# Fitting a nanobody to a charged helical surface

A surface rich in glutamate and lysine poses a chemical problem: its charges are already comfortable in water, and a binder must compensate for any it buries. The site here, on dynein regulatory complex protein 8-like from Cydia, mixed such charges with proline, tyrosine and small nonpolar residues, across helices and a connecting loop.

The target sequence, possibly a single domain of the protein, was: MAKNEPKIQANNDMEKKIMEEFEVFDHSGKQVVDVREIGTILRSLGCCPTEAEVQEVILATENKEATGNIPLSNFLPYMCKVLMEHR

The starting nanobody was: QVQLVESGGGSVQAGGSLRLSCAASGNTRRIFNMGWFRQAPGKEREGVAALTVYNGKTYYADSVKGRFTVSLDNAKNTVYLQMNSLKPEDTALYYCAAGLRVDVDDYLSPSEYDYWGQGTQVTVSA

Residues are numbered sequentially along each chain, without an antibody numbering scheme. Every structure, and every gain, loss or lack of change, was a computed estimate rather than a measurement. Each step made substitutions in the baseline, meaning the best nanobody up to that point, and was judged against it.

## CDR3 along the target backbone

We began with V102D. The binder's Val102 made a backbone-to-backbone hydrogen bond with the target's Ala60 and rested against its Asn74, Pro77 and Tyr78. The substitution was predicted to be strongly deleterious. No reliable binding pose remained, probably because a carboxylate is costly to bury beside proline and tyrosine rings.

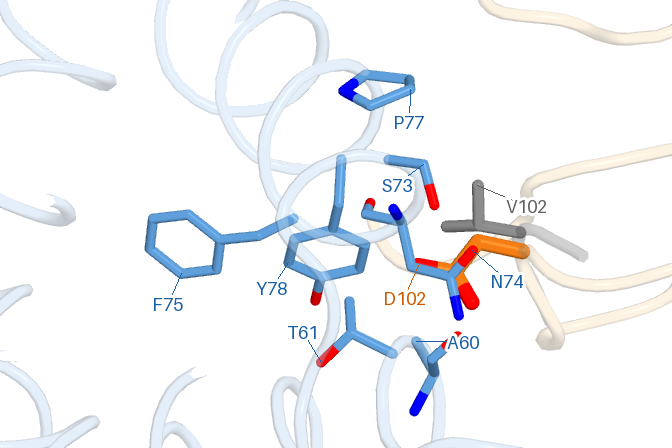
V102D is laid onto the earlier pose near target Ala60, Asn74, Pro77 and Tyr78, with the old side chain gray, the new one orange and target residues blue. These views use one predicted model apiece and draw its polar contacts as dashes; the discussion ignores those that don't recur across predictions.

Next door, R101S replaced an arginine that hydrogen-bonded to the target backbone at Leu59 and Glu62. Here too the prediction was severely deleterious, and the nanobody could not be placed with confidence. Serine was presumably too short to span that gap.

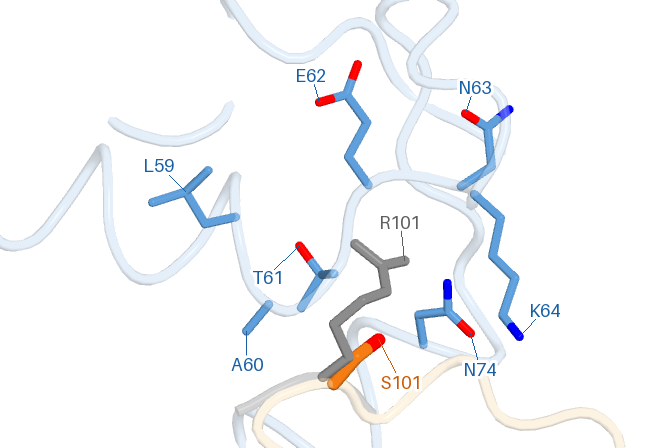
R101S is shown with target Leu59, Ala60 and Glu62.

## CDR1 against the helix

F32H changed a phenylalanine that lay against the target's Pro77, Tyr78 and Lys81. A large deleterious effect was predicted, with no dependable pose. Histidine kept a ring, but perhaps too polar a ring for this patch.

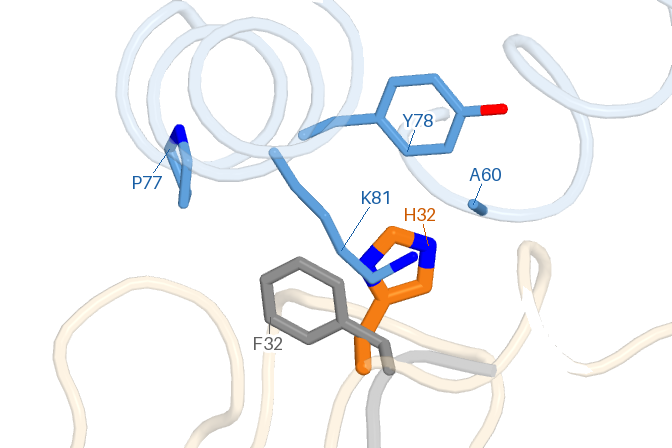
F32H appears beside target Pro77, Tyr78 and Lys81.

F32S exchanged the same phenylalanine for serine. This step was also predicted to be strongly deleterious, leaving the binding geometry uncertain. A small hydroxyl side chain likely offered those target residues little nonpolar surface.

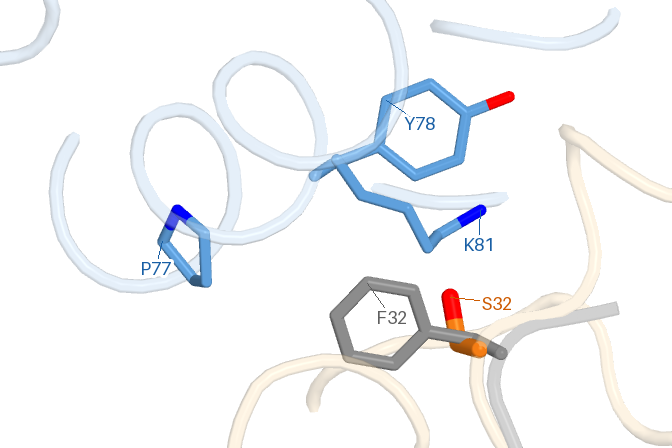
F32S is drawn with target Pro77, Tyr78 and Lys81.

## The target loop and the neighboring helix

Back in CDR3, D103Q replaced an aspartate that touched the target's Lys64 and hydrogen-bonded to its Asn74. The substitution was predicted to be beneficial and entered the baseline. Gln103 kept the Asn74 bond and added hydrogen bonds to target Glu65 and the Lys64 backbone, suggesting that a longer, uncharged side chain suited this acidic loop. The gain came although binder Asn27 and Arg101 lost their respective bonds to target Glu56 and Glu62, and binder Asp105 drew near the like charge of Glu65.

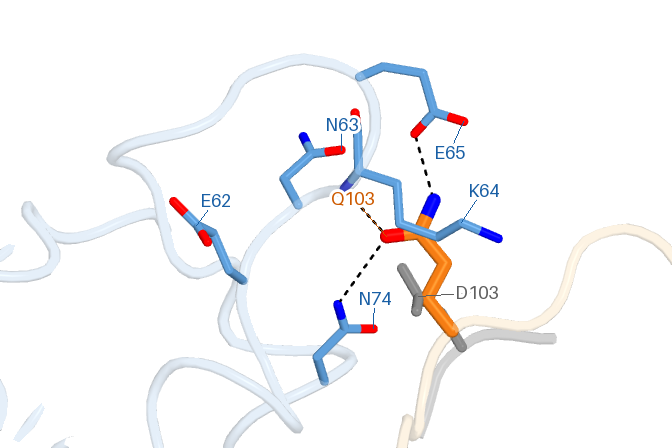
D103Q is shown among target Lys64, Glu65 and Asn74.

The next step combined R29S, F32Y and Y54F. The binder's Arg29 had a backbone hydrogen bond with target Lys81 and lay against the similarly charged target Arg87. Binder Phe32 covered its helical patch, while Tyr54 in CDR2 touched target Pro77. Together the substitutions were predicted to be strongly deleterious. No trustworthy pose emerged; added polarity at position 32 may have contributed, but the effects could not be separated.

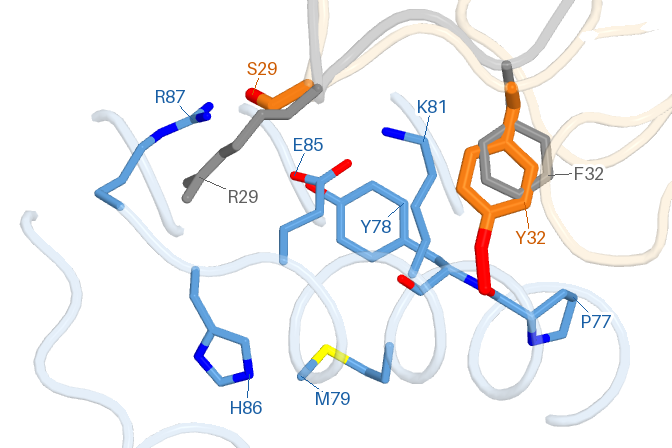
F32Y and R29S appear with target Pro77, Tyr78, Lys81 and Arg87.

Q103N shortened the glutamine that reached target Lys64, Glu65 and Asn74. The predicted effect was deleterious. Asn103 held only the Asn74 hydrogen bond, as though its amide now fell short of the loop. The binder also lost Val53's contact with target Lys81 and Asp105's salt bridge to target Lys64.

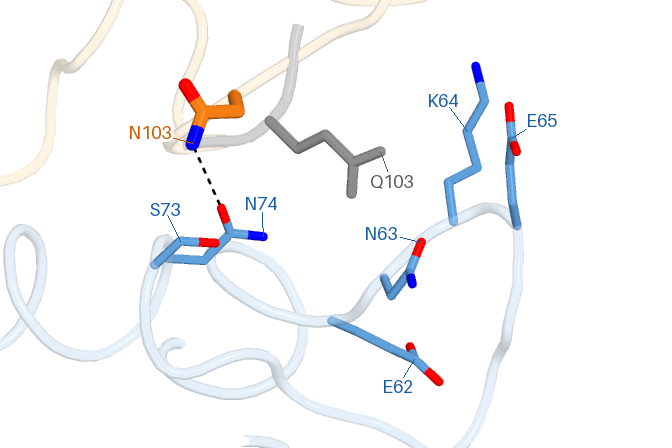
Q103N is drawn near target Lys64, Glu65 and Asn74.

## In and around the CDR2 and CDR3 contacts

T52S removed a methyl group from a CDR2 threonine that had no persistent contact with the target. It was predicted to be beneficial, and Ser52 joined Gln103 in the baseline. The serine made no lasting contact either, so the contacts did not explain the gain.

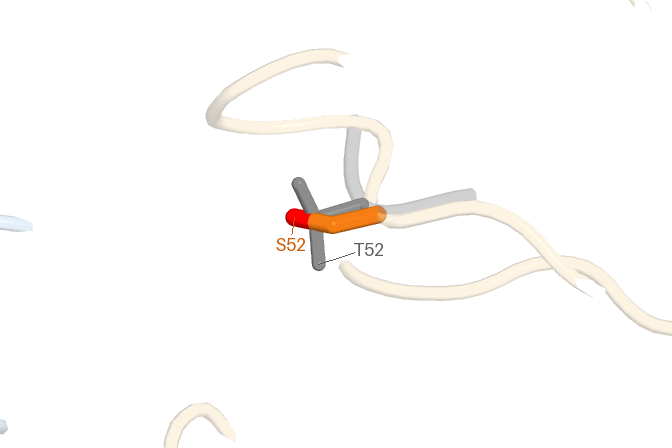
T52S is shown with no target residue close enough to draw.

On this baseline, Q103N came up again, with the glutamine now hydrogen-bonded to target Asn74 and the Lys64 backbone. Once more the prediction was deleterious. Asn103 only grazed Asn74, which again pointed to insufficient reach.

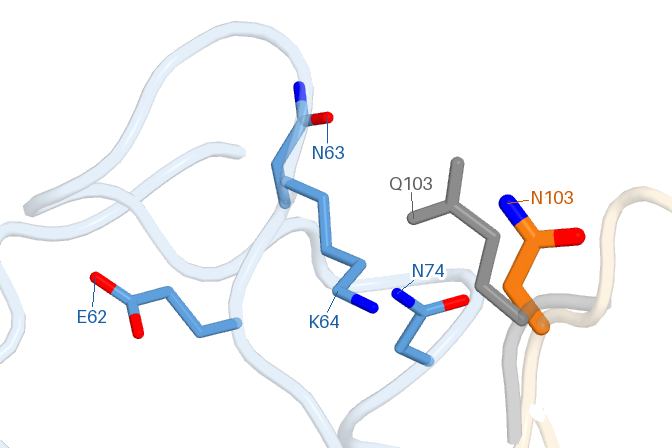
Q103N appears beside target Lys64 and Asn74.

Q103D traded that same glutamine for the original aspartate. The reversal was predicted to be deleterious. Asp103 still touched target Lys64 and bonded to Asn74, but lacked the bond to the Lys64 backbone. Binder Asn27 and Arg101 recovered their earlier bonds, while Ile31 lost its backbone bond with target Lys81. Of the residues tried at 103, only glutamine bonded to the loop's backbone, a plausible source of its advantage.

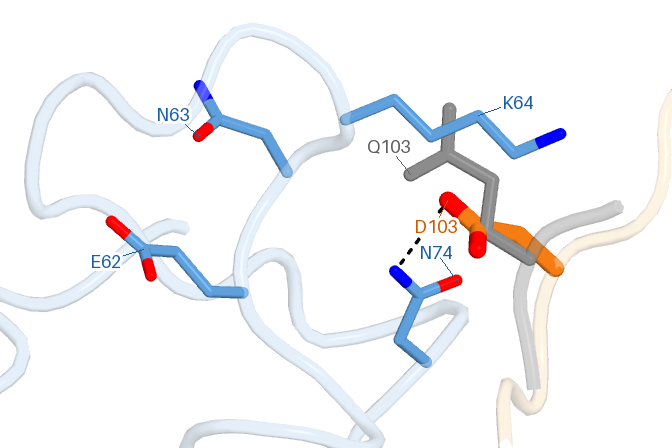
Q103D is drawn with target Glu62, Lys64 and Asn74.

Farther along CDR3, P110V replaced a proline with no steady partner on the target. This substitution was predicted to be neutral and was not kept. Valine likewise made no sustained contact, which may be why so little changed.

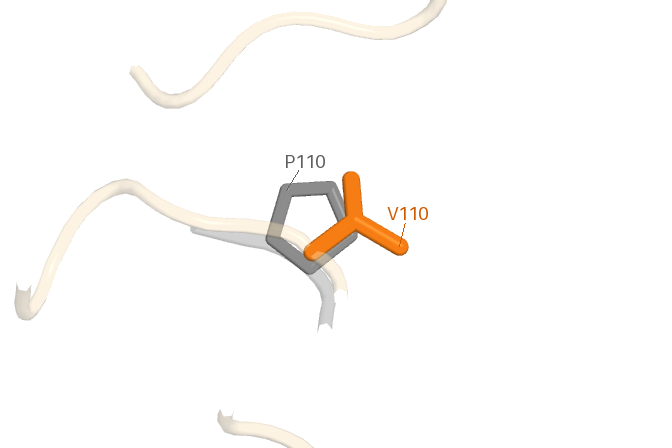
P110V is shown without target residues, none being near enough.

## The helical patch and its borders

F32L, Y54N and L100M arrived together. Binder Phe32 and Tyr54 both leaned on target Pro77 and Lys81, with Phe32 also meeting Tyr78, while Leu100 in CDR3 just brushed target Ala60. The combination was predicted to be deleterious. Leu32 retained Tyr78 and Lys81, Asn54 scarcely reached Lys81, and Met100 settled against target Leu59. Elsewhere, gains included a salt bridge from binder Arg30 to target Glu85, but binder Ile31 and Gln103 lost hydrogen bonds and Val102 left Pro77. Poorer coverage of the helix may have mattered, though no single substitution could be blamed.

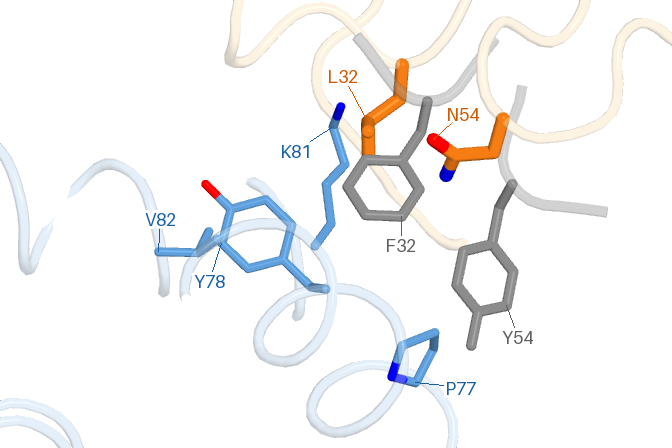
F32L and Y54N appear against target Pro77, Tyr78 and Lys81.

F32V put a small, branched side chain in place of the ring spanning target Pro77, Tyr78 and Lys81. The predicted result was strongly deleterious. Val32 touched only Tyr78. Although binder Arg29 gained a salt bridge to target Glu53, Ile31 lost its bond with Lys81 and Val102 its contact with Pro77. With these neighbors, shrinking the side chain apparently loosened the surrounding interface.

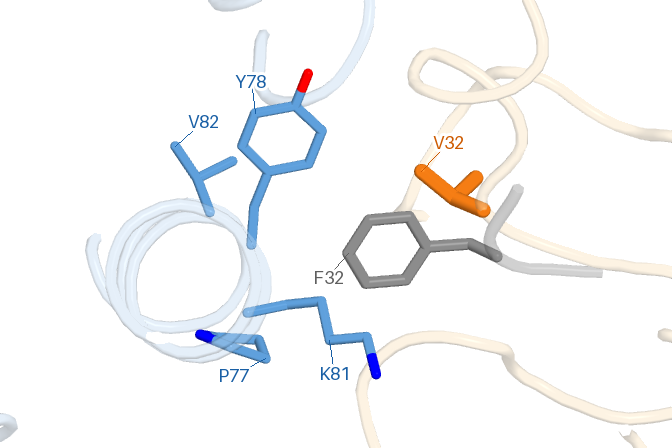
F32V is shown beside target Pro77, Tyr78 and Lys81.

I31K altered the CDR1 isoleucine that shared a backbone hydrogen bond with target Lys81. It was predicted to be severely deleterious, and no convincing pose was found. Placing a positive charge beside that lysine could have caused repulsion.

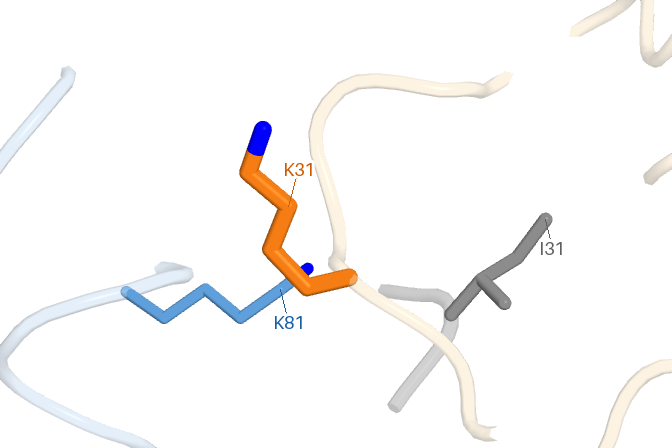
I31K is laid onto the earlier pose next to target Lys81.

In CDR3, R101N replaced the arginine still bonded to the backbone of target Leu59. Again a large deleterious effect was predicted, with the pose unresolved. Like serine, asparagine probably lacked the reach or the positive charge that suited this acidic neighborhood.

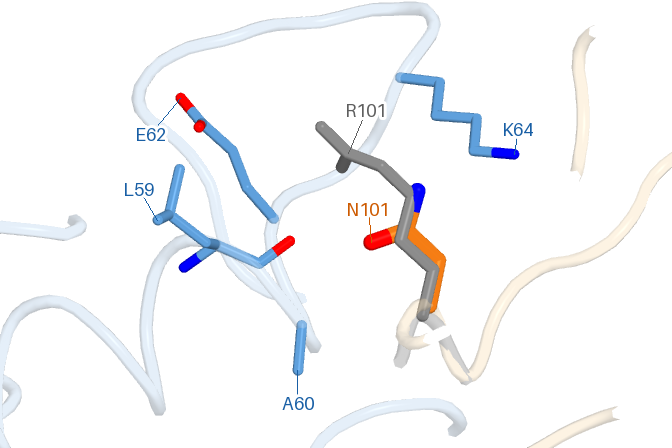
R101N is drawn near target Leu59, Ala60 and Glu62.

Another step combined R29I, F32V and Y54L. Binder Arg29 had its backbone bond with target Lys81 and touched target His86, Phe32 covered Pro77, Tyr78 and Lys81, and Tyr54 lay against Pro77 and Lys81. The set was predicted to be beneficial and became the baseline. Ile29 kept the backbone bond and nestled against target Val82 and Glu85, Leu54 preserved the tyrosine's contacts, and Val32 again touched only Tyr78. Binder Val102 lost its Pro77 contact and Gln103 its Asn74 bond, but this time Ile31 stayed bonded to Lys81.

Notice that F32V alone had been strongly deleterious on the same baseline. Its companions seemed to compensate, perhaps through nonpolar packing along the helix, although neither was tested separately.

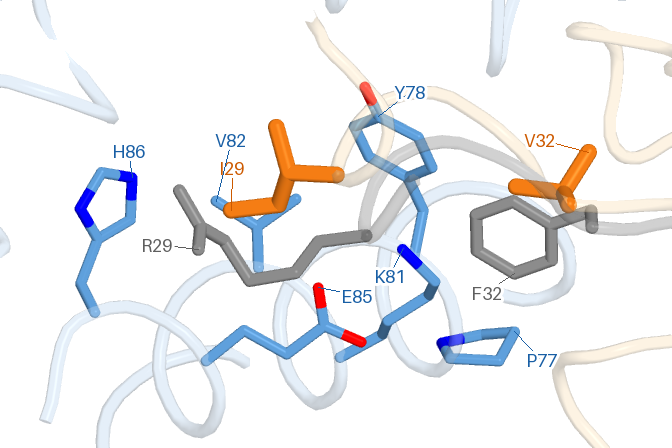
R29I and F32V appear with target Tyr78, Lys81, Val82 and Glu85.

## The interface as a whole

The best design carried R29I, F32V, T52S, Y54L and D103Q. It was predicted to be far better than the start, with a confidently modelled interface.

Its sequence was: QVQLVESGGGSVQAGGSLRLSCAASGNTIRIVNMGWFRQAPGKEREGVAALSVLNGKTYYADSVKGRFTVSLDNAKNTVYLQMNSLKPEDTALYYCAAGLRVQVDDYLSPSEYDYWGQGTQVTVSA

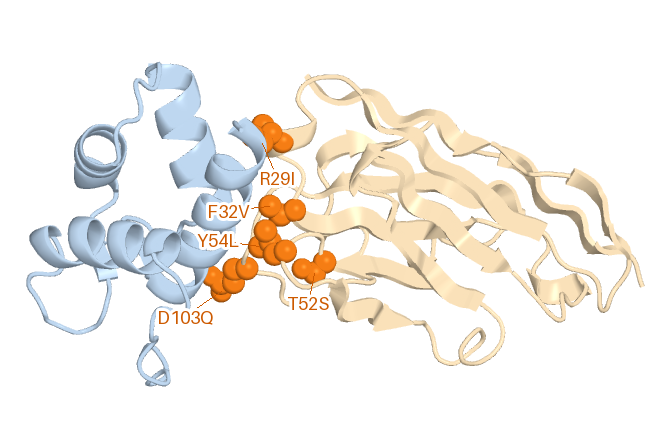
The whole complex shows the target in pale blue and the binder in pale orange, with side chains that differ from the start as orange spheres.

So what did this target want from a binder? In CDR3, the predictions favored a long, basic arginine at 101, even though it had no steady contact in the final model, and a nonpolar valine at 102 against target Asn74 and Tyr78. At 103 they favored glutamine, long enough to reach the backbone of target Lys64, whose charge paired with binder Asp105 and Glu112.

Along the target helix from Pro77 to Glu85, they favored an aliphatic set of binder residues, Ile29, Ile31, Val32, Val53 and Leu54, with Val32 acceptable only alongside the substitutions at 29 and 54. Serine was preferred at 52 for no evident reason. The predictions argued against shortening 101 or 103, putting aspartate at 102 or lysine at 31, and making 32 polar or shrinking it on its own.